# A nanobody against a bacterial helix-turn-helix regulator

The starting design is a 115-residue nanobody modelled against a bacterial helix-turn-helix transcriptional regulator.

Target: MKSNISGCSVEEAMRLLGGRWRLLIASYLIDGPRRFNDLRRDMPGISQRSLTLDLRALEEAGLVKRTVYPTAPVKVEYELTPDGERLKPVVEVMKEFGLWVKGKAPD

Starting design: QVQLVESGGGLVQAGGSLRLSCAASGFPVSEADLYWYRQAPGKEREWVAAILEPDLTIEYADSVKGRFTISRDNAKNTVYLQMNSLKPEDTAVYYCYVDYDKYYWGQGTQVTVSA

The two are predicted to dock like this:
Amino acid sequence: MKSNISGCSVEEAMRLLGGRWRLLIASYLIDGPRRFNDLRRDMPGISQRSLTLDLRALEEAGLVKRTVYPTAPVKVEYELTPDGERLKPVVEVMKEFGLWVKGKAPD
Amino acid sequence: QVQLVESGGGLVQAGGSLRLSCAASGFPVSEADLYWYRQAPGKEREWVAAILEPDLTIEYADSVKGRFTISRDNAKNTVYLQMNSLKPEDTAVYYCYVDYDKYYWGQGTQVTVSA
Repeated sequence: MKSNISGCSVEEAMRLLGGRWRLLIASYLIDGPRRFNDLRRDMPGISQRSLTLDLRALEEAGLVKRTVYPTAPVKVEYELTPDGERLKPVVEVMKEFGLWVKGKAPD
Repeated sequence: QVQLVESGGGLVQAGGSLRLSCAASGFPVSEADLYWYRQAPGKEREWVAAILEPDLTIEYADSVKGRFTISRDNAKNTVYLQMNSLKPEDTAVYYCYVDYDKYYWGQGTQVTVSA
């Protein structure tokens, strides 16, 4: 499906970060590489398929890389690329907004 | 409760083949990182083979590459290790090891390869 792009930079960002999980995945990668099942355990409610698809999307966008380490045992990790490090301030702003949202709950 | 039951071990002559099975219950093998380890007498456990999610990355220790094949059958919820061209050095207790919500070890099955 071809998109009609408004030219809006927010729309361009959402092409990469859309959905419930992608920015959250990035937030867990800020502190270093993670294995797939470590990420899945950190995000209760995410299905294996959703995590798979969102990691692939982030990888295709050049924001996350998947590395197979030839160790014993073999290890596969995901981590932010240098371009993906640009997500750090985005995550921080989103966390601040999320705290504001949580503060609106009635006592 | 997770259970892992290995079977298929035994005595075999060098050059022979065995197929180990690890029947799993309490979780789907399709959602876990799956490993075989082995431990020879007087040695530490060593990694043999793995299937890692999500892209089914399959890797082997150098000592078994080309001879062993790890696989799984999601319908039977079972992990396999096909061991061909066996050598006396492959003599060990073989363990199924799973990373799902926690880490789980099977009880092990003895493989003995005679000269």

Numbering runs sequentially along each chain, without an antibody scheme. All structures and binding changes here come from computer prediction, not laboratory measurement.

All three binding loops take part. In CDR1, Glu31 pairs with target Arg40. CDR2 lies across target Phe36, Thr52, Arg66 and Val76, while Asp99 in CDR3 forms salt bridges with target Arg35 and Arg41. Binder Tyr35, Trp47 and Leu52 cover a nonpolar patch around target Pro73 and Val74. Every substitution below is in the binder.

## The three loops

Problem: A candidate changes proline 54 to glycine, leucine 56 to arginine and tyrosine 103 to glutamate. Pro54 rests against target Phe36 and Thr52, Leu56 has no lasting contact, and Tyr103 hydrogen-bonds to target Arg35. Is it a weaker or stronger partner?

Solution: Much stronger, the prediction says, and it becomes the current lead. Binder Arg56 forms a salt bridge with target Glu59 and lies against target Arg56 and Arg66 despite their like charge. Gly54 grazes target Gln48, Glu103 has no steady partner, and binder Glu53 gains a salt bridge with target Arg66. The new charge pairs may explain the gain, though this candidate alone cannot apportion credit.

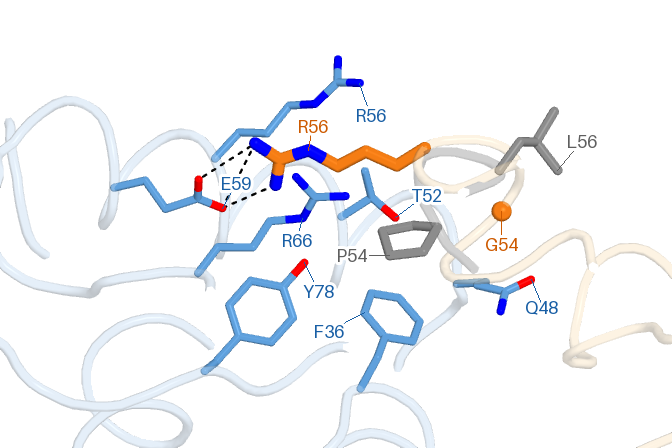
Leucine 56 to arginine and proline 54 to glycine, with old side chains gray, new ones orange, and target residues including Phe36, Glu59 and Arg66 blue. Only one of the repeated predictions is pictured each time, with dashes for its possible hydrogen bonds; some don't hold up in repeat predictions, and the text doesn't count them.

Problem: Aspartate 33 to glutamate comes with lysine 102 to glycine. Asp33 touches target Asn37, and Lys102 has no steady contact. Is this candidate worse at binding than the current lead?

Solution: No, it is predicted to be better, and both substitutions are kept. Glu33 still touches target Asn37, Gly102 has no steady partner, and binder Ser30 gains a backbone hydrogen bond to target Gln48. These contacts do not reveal which substitution helps.

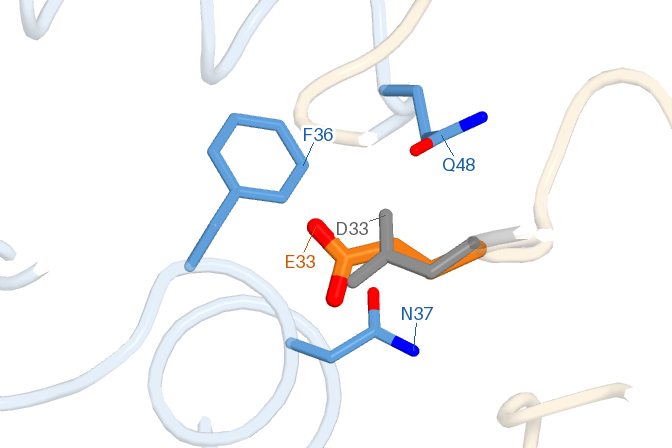
Aspartate 33 to glutamate, beside target Phe36, Asn37 and Gln48.

Problem: Binder Tyr100 leans on target Arg40, and its backbone hydrogen-bonds to Arg40 and Arg41. Would changing tyrosine 100 to aspartate weaken or strengthen binding?

Solution: Weaken it, by the prediction. Asp100 makes a salt bridge with target Arg40 but loses the packing and backbone bond there. An aromatic ring against this arginine seems worth more than an opposite charge.

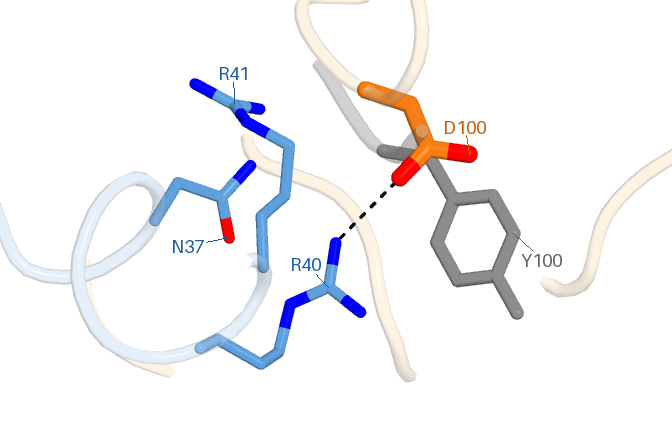
Tyrosine 100 to aspartate, beside target Asn37, Arg40 and Arg41.

## CDR2 and the surface around target Arg66

Problem: Binder Arg56 pairs with target Glu59 and lies along target Arg56 and Arg66. Does reverting arginine 56 to leucine make a weaker or stronger partner?

Solution: Far weaker, as modelled. Leucine touches target Arg66 but cannot form the salt bridge. This isolates binder Arg56 as important, probably because its long, positive side chain reaches target Glu59.

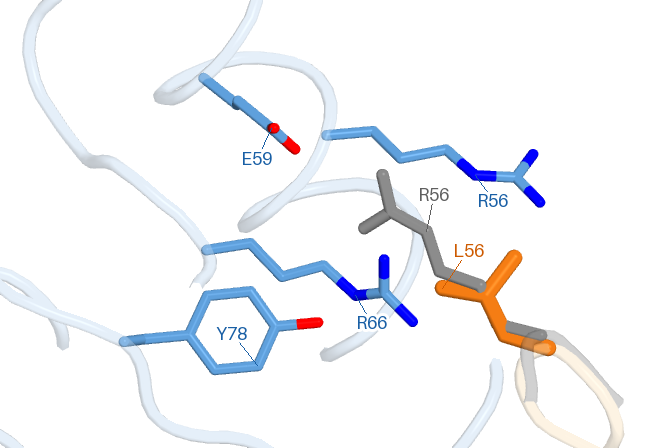
Arginine 56 to leucine, beside target Arg56, Glu59 and Arg66.

Problem: A candidate changes alanine 32 to leucine, glutamate 53 to phenylalanine and arginine 56 to tyrosine. Ala32 has a backbone bond to target Gln48, and Arg56 pairs with target Glu59. Glu53 touches target Phe36 and Val76 and bonds to Thr52, Arg66 and Tyr78. Is binding worse?

Solution: Yes, it is predicted to be far worse, and no reliable binding arrangement emerges. Removing two salt bridges is a plausible cause, but the three effects cannot be separated.

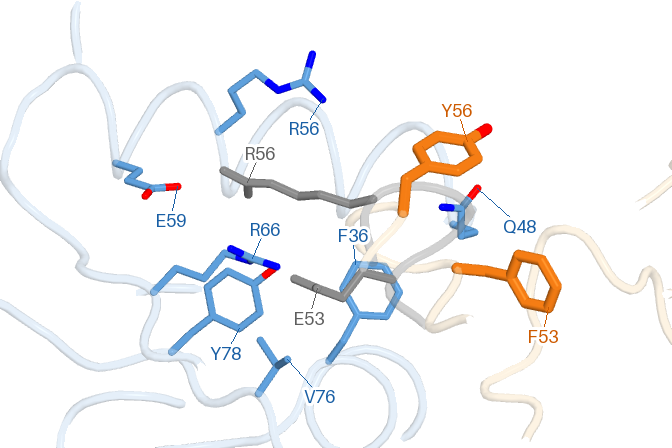
Glutamate 53 to phenylalanine and arginine 56 to tyrosine, near target Phe36, Glu59 and Arg66.

Problem: Glutamate 53 to isoleucine comes with aspartate 101 to isoleucine. Glu53 bonds to target Arg66 and Tyr78, while Asp101 only brushes target Arg40 and Arg41. Would this candidate bind more weakly or more strongly?

Solution: Much more weakly, the computation suggests, and its placement is uncertain. Isoleucine cannot replace glutamate's polar bonds, and losing two acids probably suits this arginine-rich surface poorly.

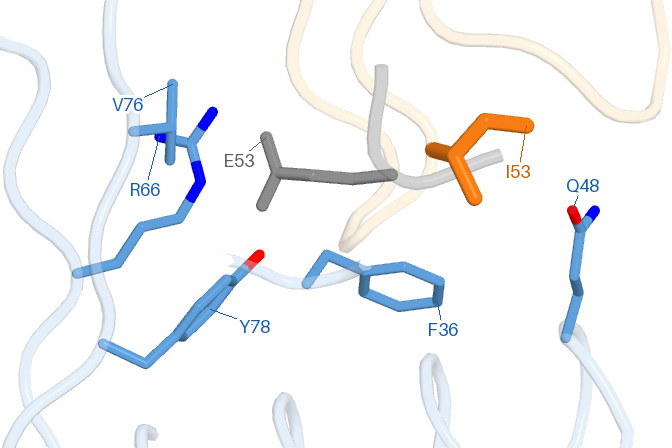
Glutamate 53 to isoleucine, near target Phe36, Arg66 and Tyr78.

## CDR3 and the neighboring loops

Problem: Binder Asp99 has a salt bridge with target Arg41 and a backbone bond to Asn37. Does aspartate 99 to phenylalanine give a weaker or stronger partner?

Solution: A far weaker one is predicted, with no dependable pose. A bulky, uncharged ring is probably a poor replacement for an acid facing arginine.

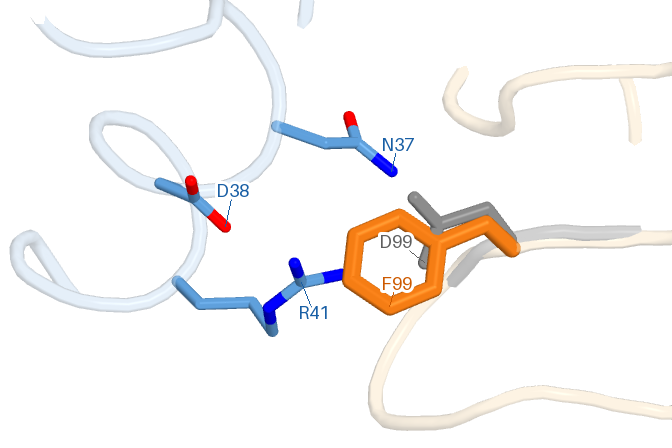
Aspartate 99 to phenylalanine, overlaid on the earlier design's pose beside target Asn37, Asp38 and Arg41.

Problem: A candidate changes serine 30 to tryptophan, leucine 52 to lysine and arginine 56 to glycine. The old residues contact target Gln48, Val74 and Glu59, respectively. Is it worse at binding than the current lead?

Solution: Yes, far worse in the prediction, which cannot place it with confidence. Losing binder Arg56 may be enough, though a charge beside target Val74 or bulk at position 30 could contribute.

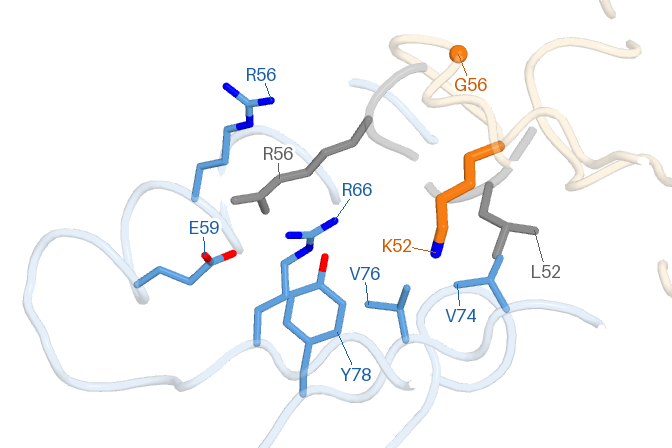
Arginine 56 to glycine and leucine 52 to lysine, overlaid on the earlier design's pose near target Glu59, Arg66 and Val74.

Problem: Binder Asp101 makes only glancing contact with target Arg40 and Arg41. Would aspartate 101 to tryptophan weaken or strengthen binding?

Solution: Weaker binding is expected. Trp101 rests on target Arg41 and binder Glu31 gains a salt bridge with target Arg40, but binder Tyr100 loses its hold on that arginine. Either this loss or the missing negative charge could outweigh the gains.

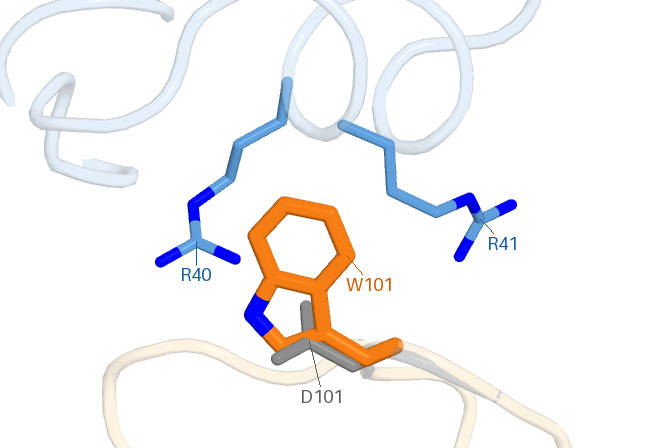
Aspartate 101 to tryptophan, beside target Arg40 and Arg41.

Problem: In CDR1, a candidate changes valine 29 to arginine, alanine 32 to serine and tyrosine 35 to asparagine. Val29 grazes target Gln48, Ala32 bonds to it through the backbone, and Tyr35 covers target Pro73. Is it a weaker or stronger partner?

Solution: Much weaker, as computed. Arg29 finds no steady partner, Ser32 and Asn35 scarcely reach the target, and binder Glu31 loses contacts with target Arg40, Ser47 and Gln48. The loop seems to loosen, with no single substitution clearly responsible.

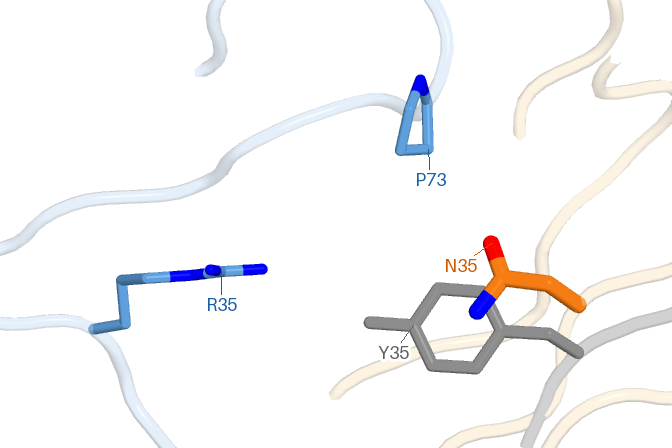
Tyrosine 35 to asparagine, beside target Arg35 and Pro73.

Problem: A candidate changes aspartate 99 to glutamate, lengthening the residue that bonds to target Asn37 and Arg41. Is it worse at binding than the current lead?

Solution: No, it is predicted to be better and becomes the current lead. Glu99 pairs with target Arg35 instead, and that arginine also gains a salt bridge from binder Glu33 and a hydrogen bond from binder Tyr35. One extra methylene group apparently lets the same charge support a wider network.

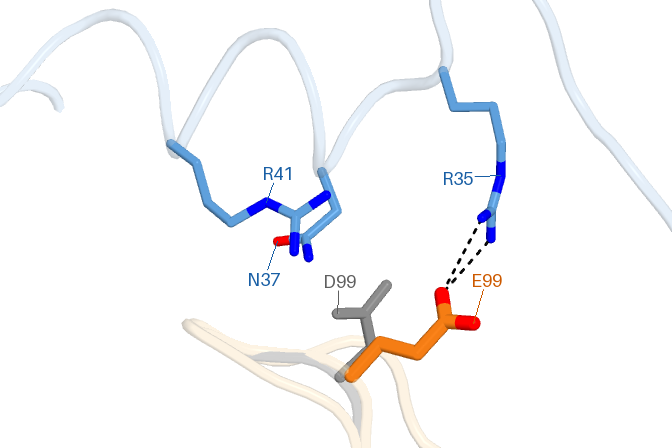
Aspartate 99 to glutamate, beside target Arg35, Asn37 and Arg41.

Problem: Binder Tyr100 now has backbone bonds to target Asn37 and Arg40 and still leans on Arg40. Would tyrosine 100 to proline make binding weaker or stronger?

Solution: Weaker, by the prediction. Proline keeps both backbone bonds but loses the packing, and binder Tyr35 loses its bond to target Arg35. As with aspartate here, the missing aromatic ring is a likely cause.

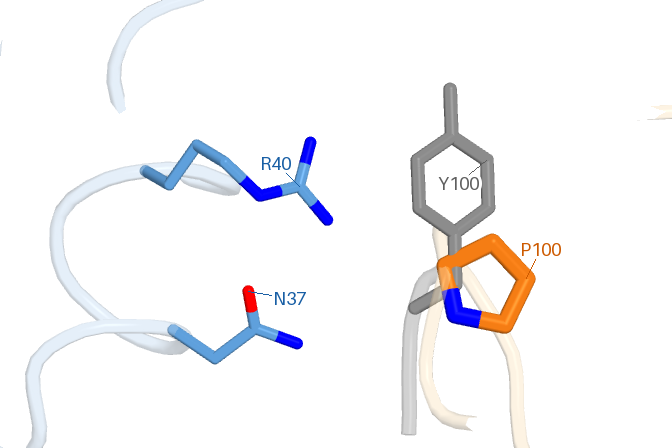
Tyrosine 100 to proline, beside target Asn37 and Arg40.

## The nonpolar patch and the charged sites

Problem: Tyrosine 35 to isoleucine comes with arginine 56 to aspartate. Binder Tyr35 contacts target Arg35 and Pro73, and binder Arg56 pairs with target Glu59. Is this a weaker or stronger partner?

Solution: Far weaker, as modelled, with no trustworthy pose. Aspartate might seem suited to the nearby target arginines, but it is short and could repel target Glu59. Losing the tyrosine may also matter.

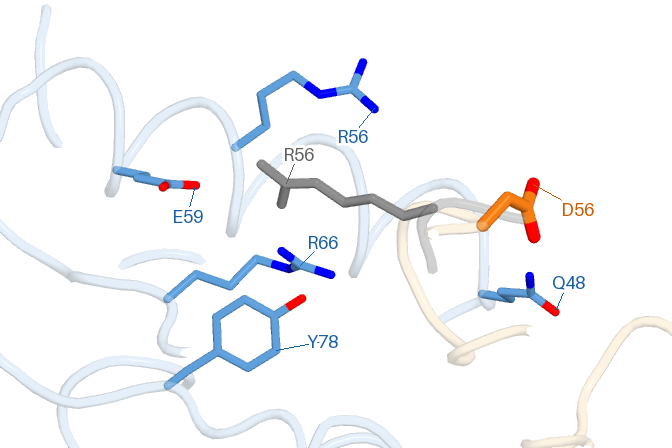
Arginine 56 to aspartate, near target Arg56, Glu59 and Arg66.

Problem: A candidate changes alanine 50 to histidine and glycine 102 to serine. Ala50 just reaches target Val74, and Gly102 brushes target Arg41. Is binding worse?

Solution: Yes, predicted binding is far worse. His50 presses against target Pro73 and Val74, while binder Trp47 and Leu52 lose contact with that valine. Ser102 has no steady partner. Histidine may crowd an already filled patch, though its effect is not isolated.

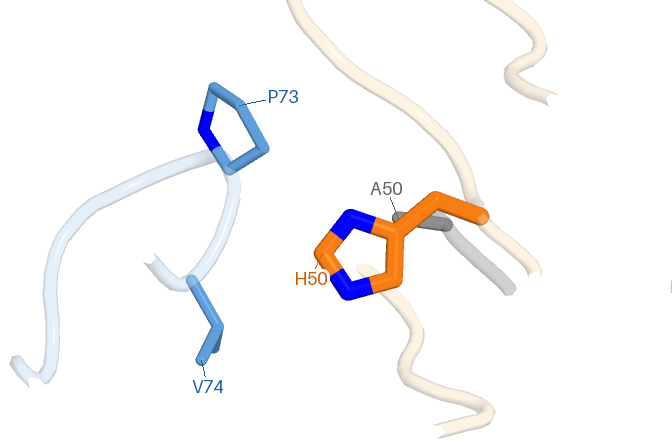
Alanine 50 to histidine, beside target Pro73 and Val74.

Problem: A candidate changes arginine 56 to leucine, glutamate 99 to aspartate and tyrosine 100 to glycine. The old side chains engage target Glu59, Arg35 and Arg40, respectively. Would it bind more weakly or more strongly?

Solution: Much more weakly, the prediction indicates. Leu56 touches target Arg66, Asp99 returns to target Arg41, and Gly100 makes only backbone bonds. Leu56 and Asp99 each fare worse in single comparisons, so the costs probably accumulate.

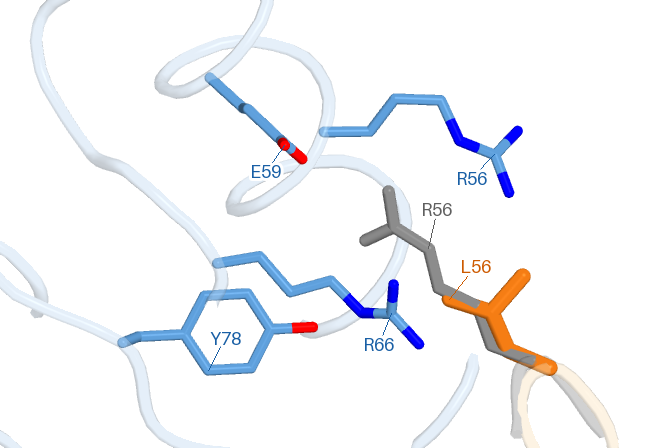
Arginine 56 to leucine, near target Glu59, Arg66 and Tyr78.

Problem: Binder Asp101 sits at the fringe of target Arg40 and Arg41. Does aspartate 101 to threonine give a weaker or stronger partner?

Solution: Weaker, as computed. Thr101 grazes target Arg41, and backbone bonds to target Gln48 rearrange, which explains little. Since threonine and tryptophan both fall short, aspartate may attract the arginines from a distance.

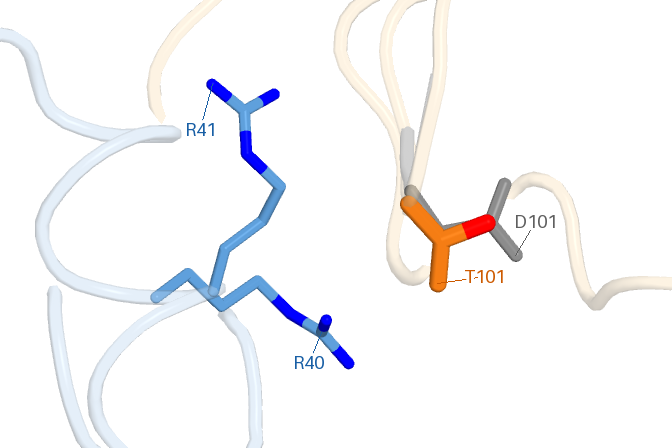
Aspartate 101 to threonine, beside target Arg40 and Arg41.

Problem: A candidate changes tyrosine 35 to leucine, glutamate 53 to valine and arginine 56 to leucine. The old residues bond to target Arg35, Arg66 and Glu59, respectively. Is it worse at binding than the current lead?

Solution: Yes, it is expected to be far worse, and no convincing complex forms in the model. These nonpolar side chains cannot supply the same hydrogen bonds or salt bridges, which likely explains the drop.

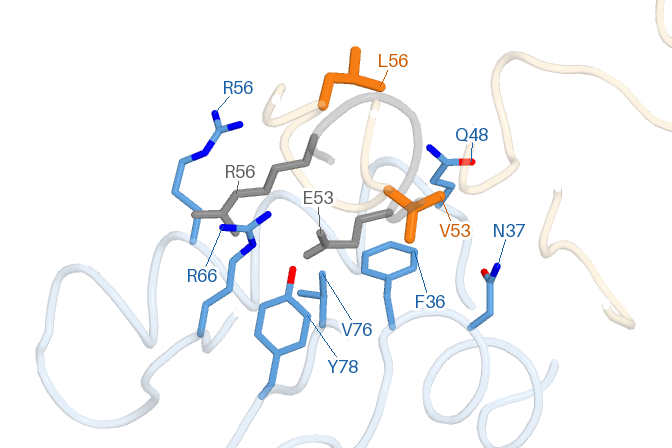
Glutamate 53 to valine and arginine 56 to leucine, near target Phe36, Arg66 and Tyr78.

Problem: A candidate changes arginine 56 to glutamine, aspartate 101 to glycine and glycine 102 to glutamate. Binder Arg56 pairs with target Glu59, while the other two lightly touch target Arg41. Would binding be weaker or stronger?

Solution: Much weaker, by the prediction. Gln56 hydrogen-bonds to target Thr52 instead, Gly101 grazes target Arg41, Glu102 has no steady partner, and CDR1 contacts shift. A neutral polar group seems not to replace arginine, although losing Asp101 may share the blame.

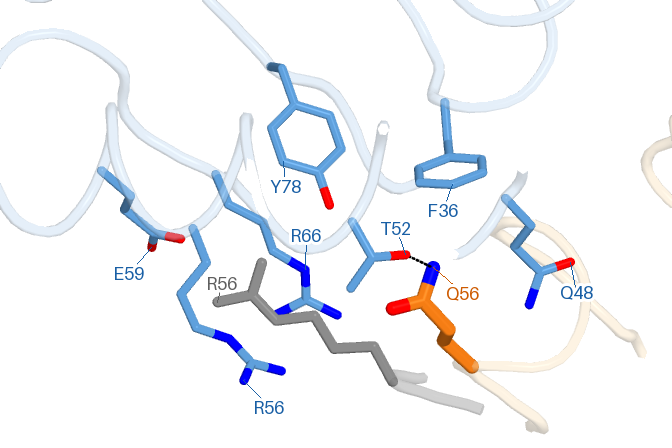
Arginine 56 to glutamine, near target Thr52, Glu59 and Arg66.

## The whole interface

The best design carries proline 54 to glycine, leucine 56 to arginine, tyrosine 103 to glutamate, aspartate 33 to glutamate, lysine 102 to glycine and aspartate 99 to glutamate. It is predicted to bind far better than the starting design, with a confidently modelled interface.

Final design: QVQLVESGGGLVQAGGSLRLSCAASGFPVSEAELYWYRQAPGKEREWVAAILEGDRTIEYADSVKGRFTISRDNAKNTVYLQMNSLKPEDTAVYYCYVEYDGEYWGQGTQVTVSA

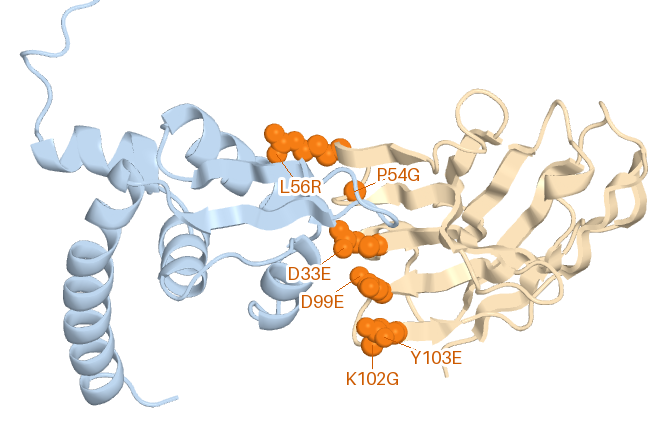
The final complex, with the target pale blue, the binder pale orange and side chains that differ from the start as orange spheres.

The predictions favor a largely acidic binding face with one well-placed positive charge. Single substitutions support arginine at binder position 56 to reach target Glu59, glutamate at 99 to meet target Arg35, tyrosine at 100 to lie against target Arg40, and aspartate at 101 near target Arg40 and Arg41.

Combined substitutions suggest, less firmly, keeping binder Glu53 for target Arg66 and Tyr78, and binder Tyr35 for target Arg35 and Pro73. They also favor a small residue at 50, leaving binder Trp47 and Leu52 room against target Val74.

The changes to avoid are trading the charged anchors for nonpolar side chains, crowding the nonpolar patch, and giving up the aromatic ring at 100, even for a new salt bridge.